The target is SH3 and cysteine-rich domain-containing protein 3-like, from Gnathostomata.

Target sequence: GPQCSSPPPLFRQGKIGEKIGYFPPNFIIRVRAGERVHKVTRSFVGNREIGQITLKKDQIVVQKGEEVNGYVKVYTGRKVGLFPVGFLQEI

Starting binder sequence: MSEEAEKAAEEFEKHVLESAKKGIESVNILIKIGGEKYVMNSEDSVEGFLKAFAEFIKKYPAEDVEFIIVNGKTFGKEKAKLLVEAIKQ

Predicted complex (target, then binder):
């Protein structure tokens, strides 16, 4: 049987893809005990030389550890780095 | 499927497509399901991401979802269950 009476177009297109757009499981972060989840409220371009990560507004990240000097270490699945705590909102 | 489930699926897809077309380069989801929270951020393809999300969702009964947040939009418990129902067909 098909989806409900009107299946969502994006979920039915054959080219969404096992072969083109499939995301490996390591892009899924299980939030562990003690980890805090944030939404990015303001985009920021990080300086990779000092371990900062570039993120865009509305990305969701998982915080590891505590704030140090206005920055926290965050994950996005494939990327990790320091991000300004003032540009995050805990959710 | 109920009219409400169809509306939830349409709302989700419209929001995702509108976000992508307005320069949000990624789809970003926080979901609580099966008693656990998961974070998924797309990086390459919205369409491939949505396939992966749908495959992840199919592993759970719809009643196991507590909420889904997509690019800043919250689907609360009732809407999230409807969305999961629509995805699972």
């Amino acid at each position: 049987g098909p989806q409900c009476s009107s299946p969502p177009p994006l979920f039915r297109q054959g080219k969404i893809g096992e072969k083109i757009g499939y995301f490996p499981p390591n892009f899924i972060i299980r939030v562990r005990a003690g980890e805090r989840v944030h939404k990015v409220t303001r985009s920021f371009v990080g300086n990779r030389e000092i371990g900062q990560i570039t993120l865009k507004k509305d990305q969701i990240v998982v915080q590891k550890g505590e704030e140090v000097n206005g920055y926290v270490k965050v994950y996005t699945g494939r990327k990790v780095g320091l991000f300004p705590v003032g540009f995050l909102q805990e959710i | 499927m109920s009219e409400e489930a169809e509306k939830a699926a349409e709302e989700f897809e419209k929001h995702v497509l509108e976000s992508a077309k307005k320069g949000i380069e990624s789809v970003n989801i926080l979901i609580k399901i099966g008693g656990e929270k998961y974070v998924m951020n797309s990086e390459d393809s919205v369409e491939g991401f949505l396939k992966a999300f749908a495959e992840f969702i199919k592993k759970y009964p719809a009643e196991d979802v507590e909420f889904i947040i997509v690019n800043g939009k919250t689907f609360g418990k009732e809407k999230a269950k409807l969305l999961v129902e629509a995805i699972k067909q």

All structures and binding changes described here come from a computational model, and none is measured.

## Round 1: E6D

The mutation E6D shortens an acidic side chain in the binder's first helix, where E6 only grazes the target's C4 and S6. With E6D, the predicted complex stays about as strong as before.

D6 forms a salt bridge with the target's R12. An exposed ion pair competes with water, which may be why this one brings no clear gain. The mutation is not kept.

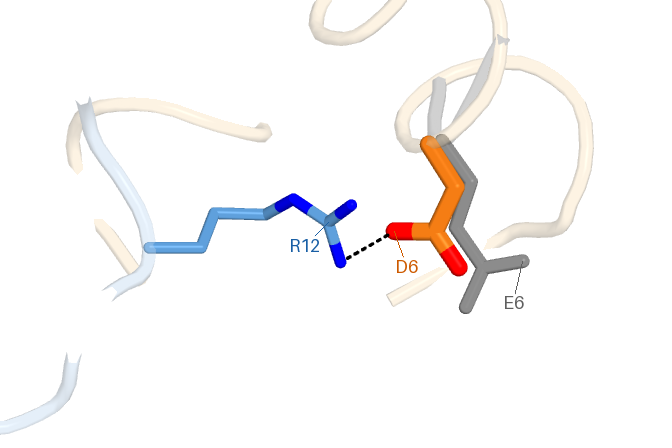
E6D near the target's R12, with the old binder laid onto the new pose; in close-ups the old side chain is gray, the new one orange and target residues blue. These views use one predicted model apiece and draw its polar contacts as dashes; the text goes by what most predictions agree on, which may be fewer bonds.

## Round 2: K51H

K51, in the binder's second helix, lies against the target's I16, and this round replaces it with histidine. The K51H variant's predicted affinity stays roughly level with the best design so far.

H51 rests on the same isoleucine. The ring seems to serve as well as lysine's aliphatic stem, suggesting that the contact does not need a full positive charge. K51 stays.

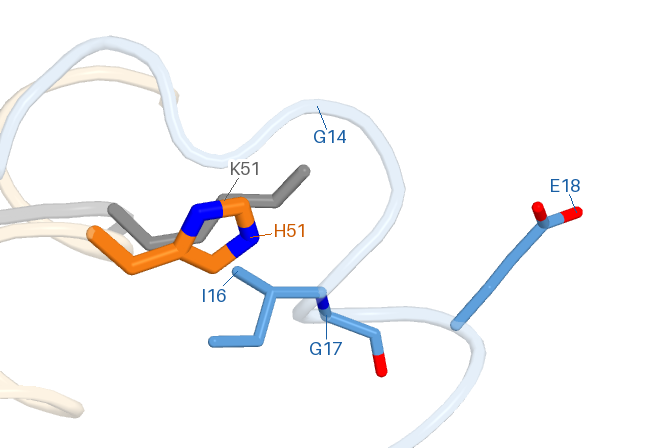
K51H with the target's G14, I16, G17 and E18.

## Round 3: E25A

E25A removes the carboxylate from a binder loop residue that forms a salt bridge with the target's K56. The variant is predicted to bind about as strongly as the best design so far.

A25 has no lasting contact with the target. As in round 1, a salt bridge appears to count for little, whether added or removed. E25 is retained.

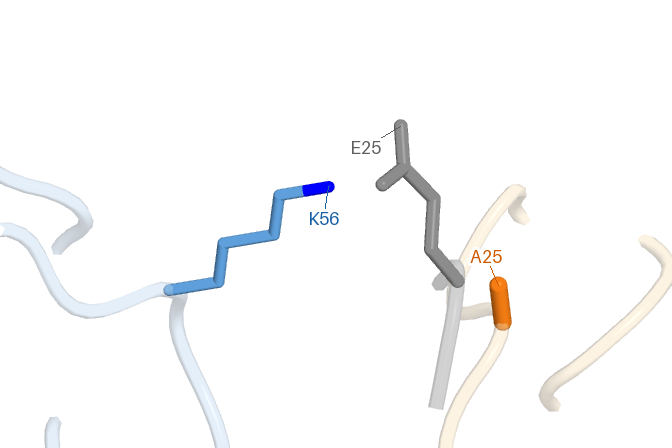
E25A and the target's K56.

## Round 4: F12V and E47D

F12, in the binder's first helix, sits against the target's F11, while E47, in the second helix, has no regular partner on the target. Should F12V and E47D be made together, recognition of the target is expected to continue much as before.

V12 still reaches F11, and D47 remains out of contact. Elsewhere, the binder's L83 meets F11 and its E43 hydrogen bonds to the target's T76. These additions may offset the smaller side chain at position 12, though the paired mutations cannot be judged separately. Neither is kept.

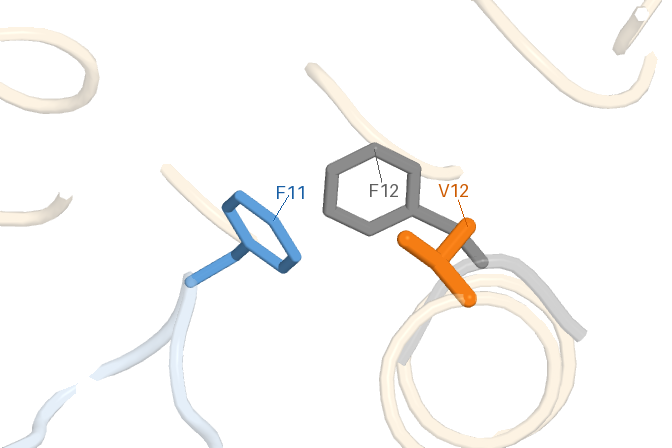
F12V beside the target's F11.

## Round 5: L30N

L30, on the binder's first strand, nestles among the target's V37, I60 and I91. The mutation L30N substitutes a polar side chain of similar size. Per the model, binding moves downward relative to the best design so far.

N30 only skims I60 and I91, and the binder settles differently. Its V39 leaves the target's V62, and its N41 gives up a hydrogen bond to the target's T76 backbone while coming to lie against Q59. The likely problem is that this aliphatic patch offers an amide nothing to replace its hydrogen bonds with water. L30 stays.

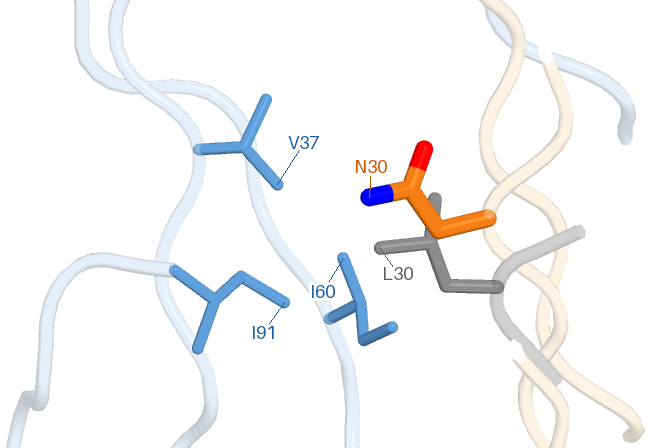
L30N with the target's V37, I60 and I91.

## Round 6: L30M and A54T

L30M changes the same leucine on the target's V37, I60 and I91. It comes with A54T in the binder's second helix, where alanine touches the target's F11. Swapped into the best design so far, the pair does not appreciably alter predicted binding.

M30 holds V37 and I91 but not I60, and T54 only brushes F11. The binder's L17 and L50 pick up the target's P7 and I16, respectively. Taken with round 5, this suggests that position 30 needs hydrophobic character more than leucine's exact shape. Neither mutation is carried forward.

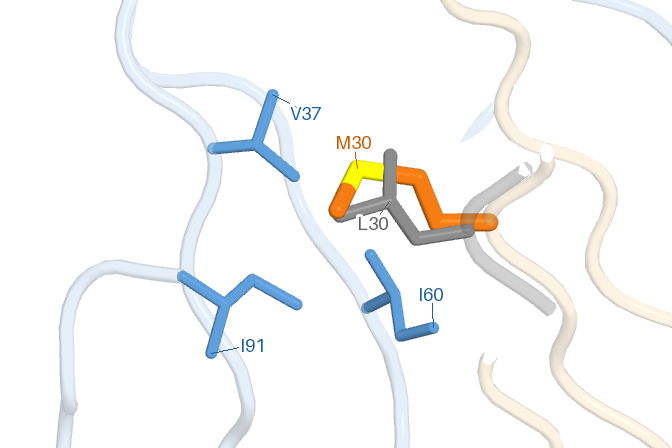
L30M with the target's V37, I60 and I91.

## Round 7: I87M

I87, in the binder's third helix, also leans on the target's F11, and here it becomes methionine. After I87M, the modelled complex holds together about as well as before.

M87 makes no consistent contact with the target, and the binder's V39 loses the target's V62. Several other binder residues surround F11, so the contribution from position 87 may be dispensable. I87 remains.

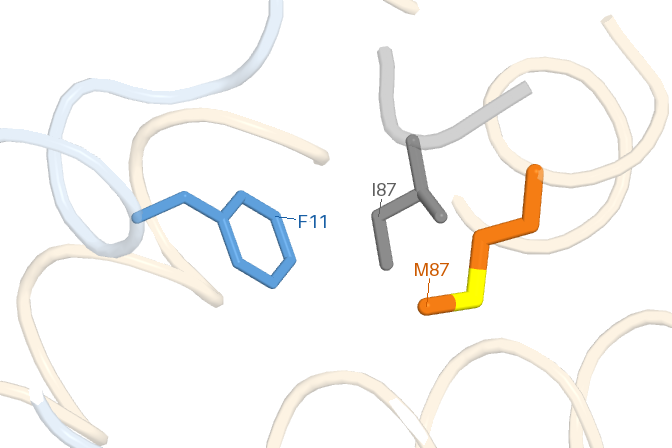
I87M and the target's F11.

## Round 8: E47R

E47R reverses the charge at a position in the binder's second helix that has no stable contact with the target. The variant's computed affinity is about level with the best design so far.

The longer R47 reaches the target's I20, while the binder's A52 slips off the target's F23. One small contact may simply be traded for another, and the mutation is set aside.

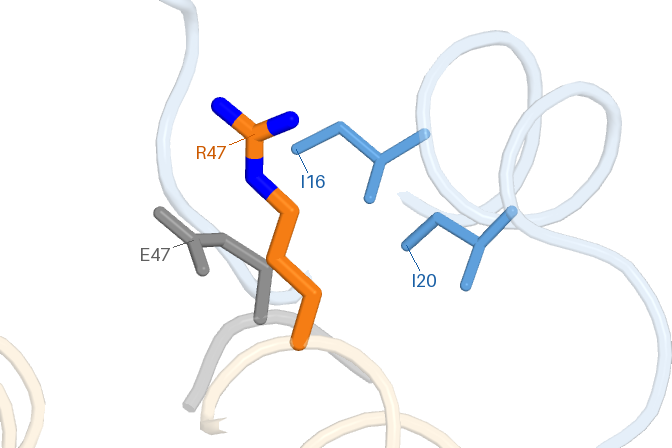
E47R with the target's I16 and I20.

## Round 9: E47F

E47F puts an aromatic ring in place of the same unengaged glutamate. The model has this variant binding about as strongly as the best design so far.

F47 lies against the target's L10, and the binder's A52 again loses the target's F23. Acidic, basic and aromatic residues all give similar results at position 47, which probably sits too far toward the rim to matter much. E47 stays.

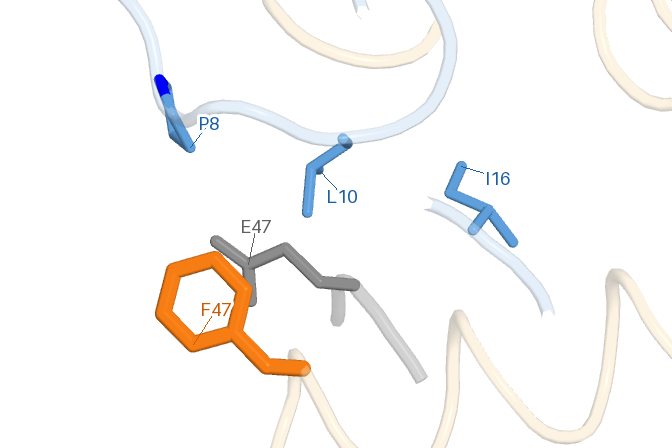
E47F with the target's P8, L10 and I16.

## Round 10: E6H

E6H returns to the first-helix glutamate that lightly touches the target's C4 and S6. Should this mutation be made, recognition of the target is predicted to improve.

H6 has no persistent contact with the target, so the contacts do not explain the gain. E6H is carried forward, and this variant becomes the best design so far.

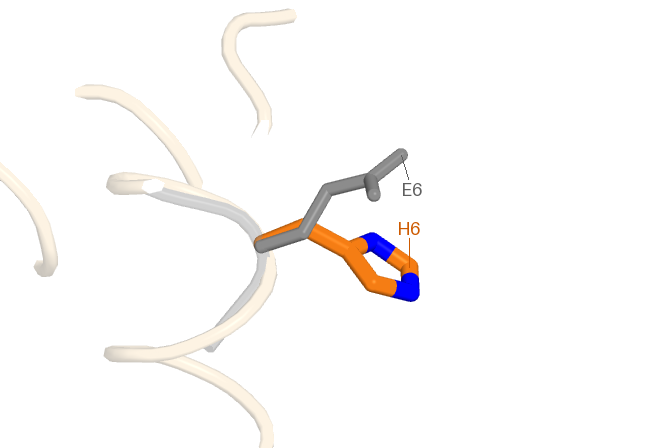
E6H, with the old binder laid onto the new pose and no target residue close enough to be drawn.

## Round 11: V39M

V39, on the binder's second strand, pairs backbone to backbone with the target's I29, and its side chain meets I29 and I60. Per the model, binding after V39M moves neither clearly up nor down.

M39 preserves these contacts and extends to the target's V62 as the binder repositions. The binder's K22 gains a backbone hydrogen bond with the target's K56, and its S26 meets Q59. Its N28 gains a hydrogen bond to the target's I60 backbone, while its N41 loses one. Strand pairing does not require valine, which may explain why another hydrophobic residue is tolerated. V39 is retained.

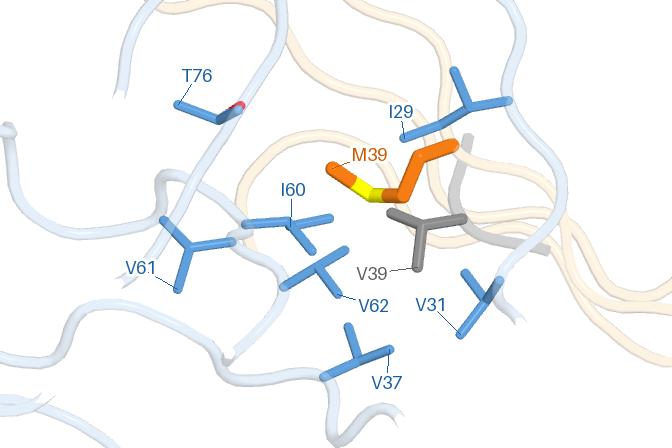
V39M among the target's I29, V31, V37, I60, V61, V62 and T76.

## Round 12: N28S and E55M

N28, on the binder's first strand, now lies along the target's D58, Q59 and I60 and hydrogen bonds to the D58 backbone. E55, in the second helix, has no fixed partner on the target. Introduced together, N28S and E55M boost predicted binding.

S28 stays against Q59 and I60 and hydrogen bonds to the I60 backbone, while M55 meets the target's F23. The binder moves, with its K22 and E25 gaining backbone hydrogen bonds to the target's K56 and Q59, respectively, and its V39 reaching V37. Serine may let the strand sit closer, and methionine suits an aromatic neighbor, but neither can be credited alone. Both enter the best design so far.

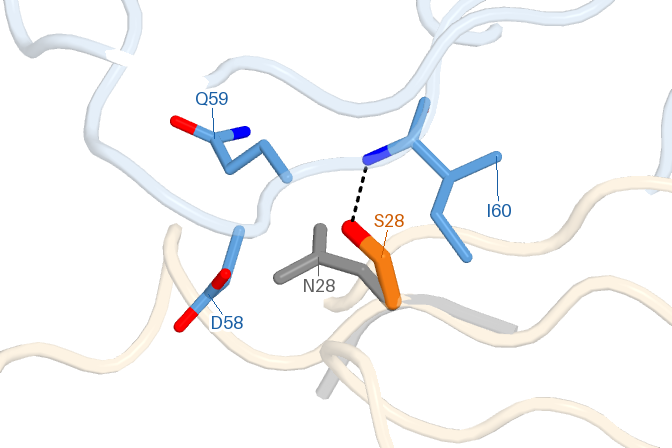
N28S with the target's D58, Q59 and I60, the old binder laid onto the new pose.

## Round 13: N71Y

N71, in a binder loop, rests against the target's D58, and this round replaces it with tyrosine. Owing to N71Y, the predicted complex weakens.

Y71 makes only glancing contact with D58, and the binder is displaced. The ring may be too bulky here, or the loop may rely on backbone angles that asparagine adopts more readily. N71 stays.

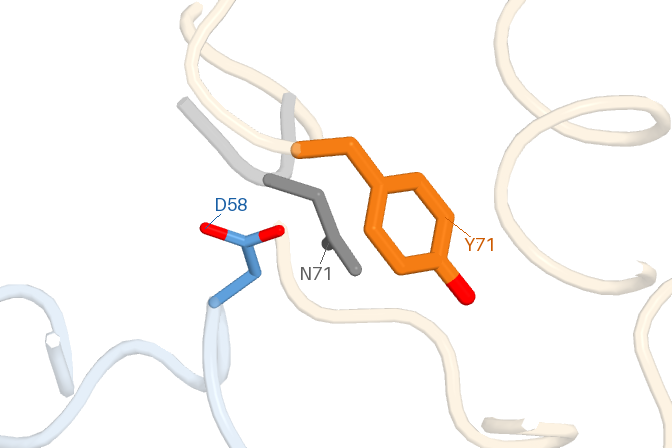
N71Y beside the target's D58.

## Round 14: I24P

I24 lies in the loop between the binder's first helix and first strand, without a sustained contact with the target. The I24P variant's predicted affinity rises above that of the best design so far.

P24 does not engage the target either, but the binder reorients and its N71 gains a hydrogen bond to the target's D58 backbone. Proline restricts the main chain, so it may help by holding the neighboring interface residues in a useful shape. I24P joins the best design so far.

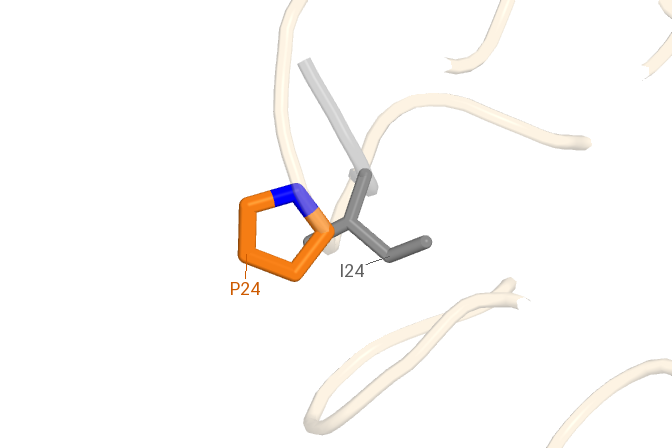
I24P, with no target residue near enough to be drawn.

## Round 15: H6E

H6E restores the original glutamate in the binder's first helix, where H6 now just brushes the target's S6 and P8. The variant is predicted to bind about as strongly as the best design so far.

E6 has no dependable contact with the target. The advantage of histidine in round 10 therefore seems to depend on the rest of the design, and is weak evidence of a preference at this position. H6 remains.

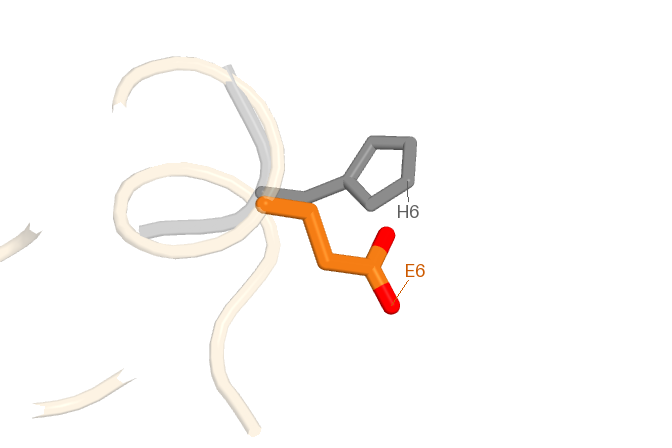
H6E, with the old binder laid onto the new pose and no target residue within drawing range.

## Round 16: S28I and K51I

The binder's S28 lies against the target's Q59 and I60 and hydrogen bonds to the I60 backbone, while its K51 now rests on the target's F23. With both S28I and K51I, recognition of the target is expected to deteriorate sharply.

I28 in the binder still touches Q59 and I60 but cannot make serine's hydrogen bond, and I51 meets the target's I16. The binder's K22 and E25 lose their backbone hydrogen bonds with the target's K56 and Q59, and E25 loses a salt bridge to K79. New contacts from the binder's E3 and E13 to the target's P2 and L10 do not make up for this. A branched, nonpolar residue at position 28 plausibly disrupts the polar network, although K51I may share the blame. Neither is kept.

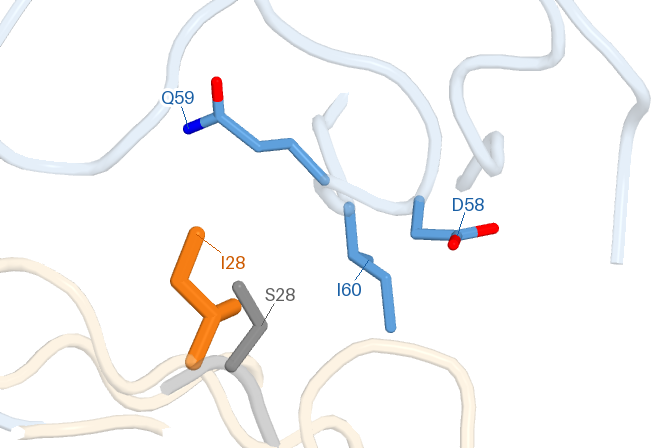
S28I with the target's D58, Q59 and I60.

## Round 17: M1W and A52W

The binder's M1 shares a backbone hydrogen bond with the target's C4 and lies against C4 and P7. Its A52, in the second helix, scarcely reaches the target's F23. Per the model, M1W and A52W together leave binding about where it is.

W1 lies along the target's S6, P7 and P8 without the backbone bond, and W52 spreads over F23, F27 and I28. The binder's H6 and E36 meet the target's C4 and R30, respectively, but its E25 loses the backbone hydrogen bond with Q59. The added aromatic surface may only balance the lost hydrogen bonds. Neither mutation is adopted.

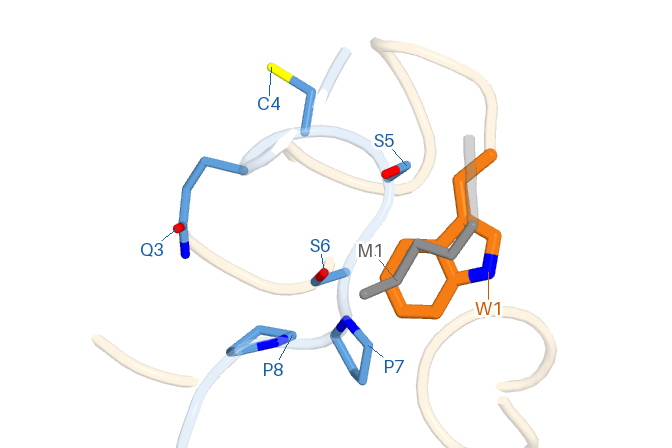
M1W alongside the target's Q3, C4, S5, S6, P7 and P8.

## The final design

The best design overall comes from round 14 and carries E6H, I24P, N28S and E55M. It is predicted to bind far better than the starting design, and its interface is modelled with confidence.

Final binder sequence: MSEEAHKAAEEFEKHVLESAKKGPESVSILIKIGGEKYVMNSEDSVEGFLKAFAMFIKKYPAEDVEFIIVNGKTFGKEKAKLLVEAIKQ

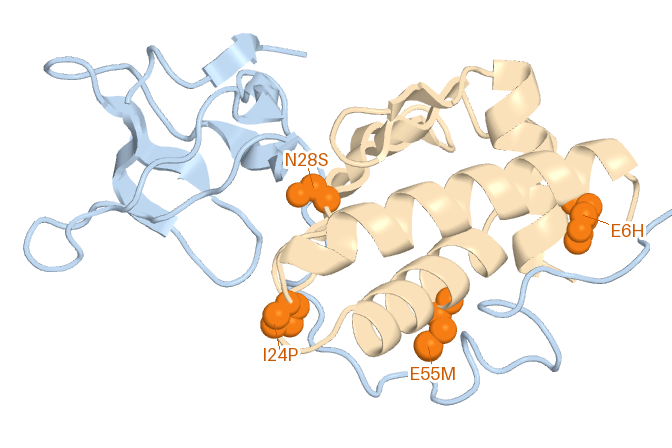
The whole final complex, with the target in pale blue, the binder in pale orange and side chains that differ from the start as orange spheres.

## What the target wants from a binder

The predictions favor a binder that pairs a strand with the target and covers the hydrophobic surface beside it. The binder's K37 and V39 make backbone hydrogen bonds with the target's V31 and I29, while its Y38, M40 and F56 gather around I28. Position 30 needs a hydrophobic side chain for the target's V37, I60 and I91. Leucine or methionine serves there, as valine or methionine does at position 39.

Beside this core, the predictions favor hydrogen bonds along the target's K56 to I60, made by the binder's K22, E25, S28, N41 and N71. The preferred design has a small polar residue at 28, asparagine at 71 and proline at 24. Serine at 28 arrives together with methionine at 55, whose contact with the target's F23 does not persist in the final model, so their separate worth is unresolved.

The binder's helices cover the target's L10, F11 and F23 and appear more forgiving. Changing individual salt bridges or adding hydrophobic contacts at the rim brings little predicted benefit. The changes to avoid are a polar residue such as asparagine at 30, a large ring at 71, and the combination of isoleucines at 28 and 51.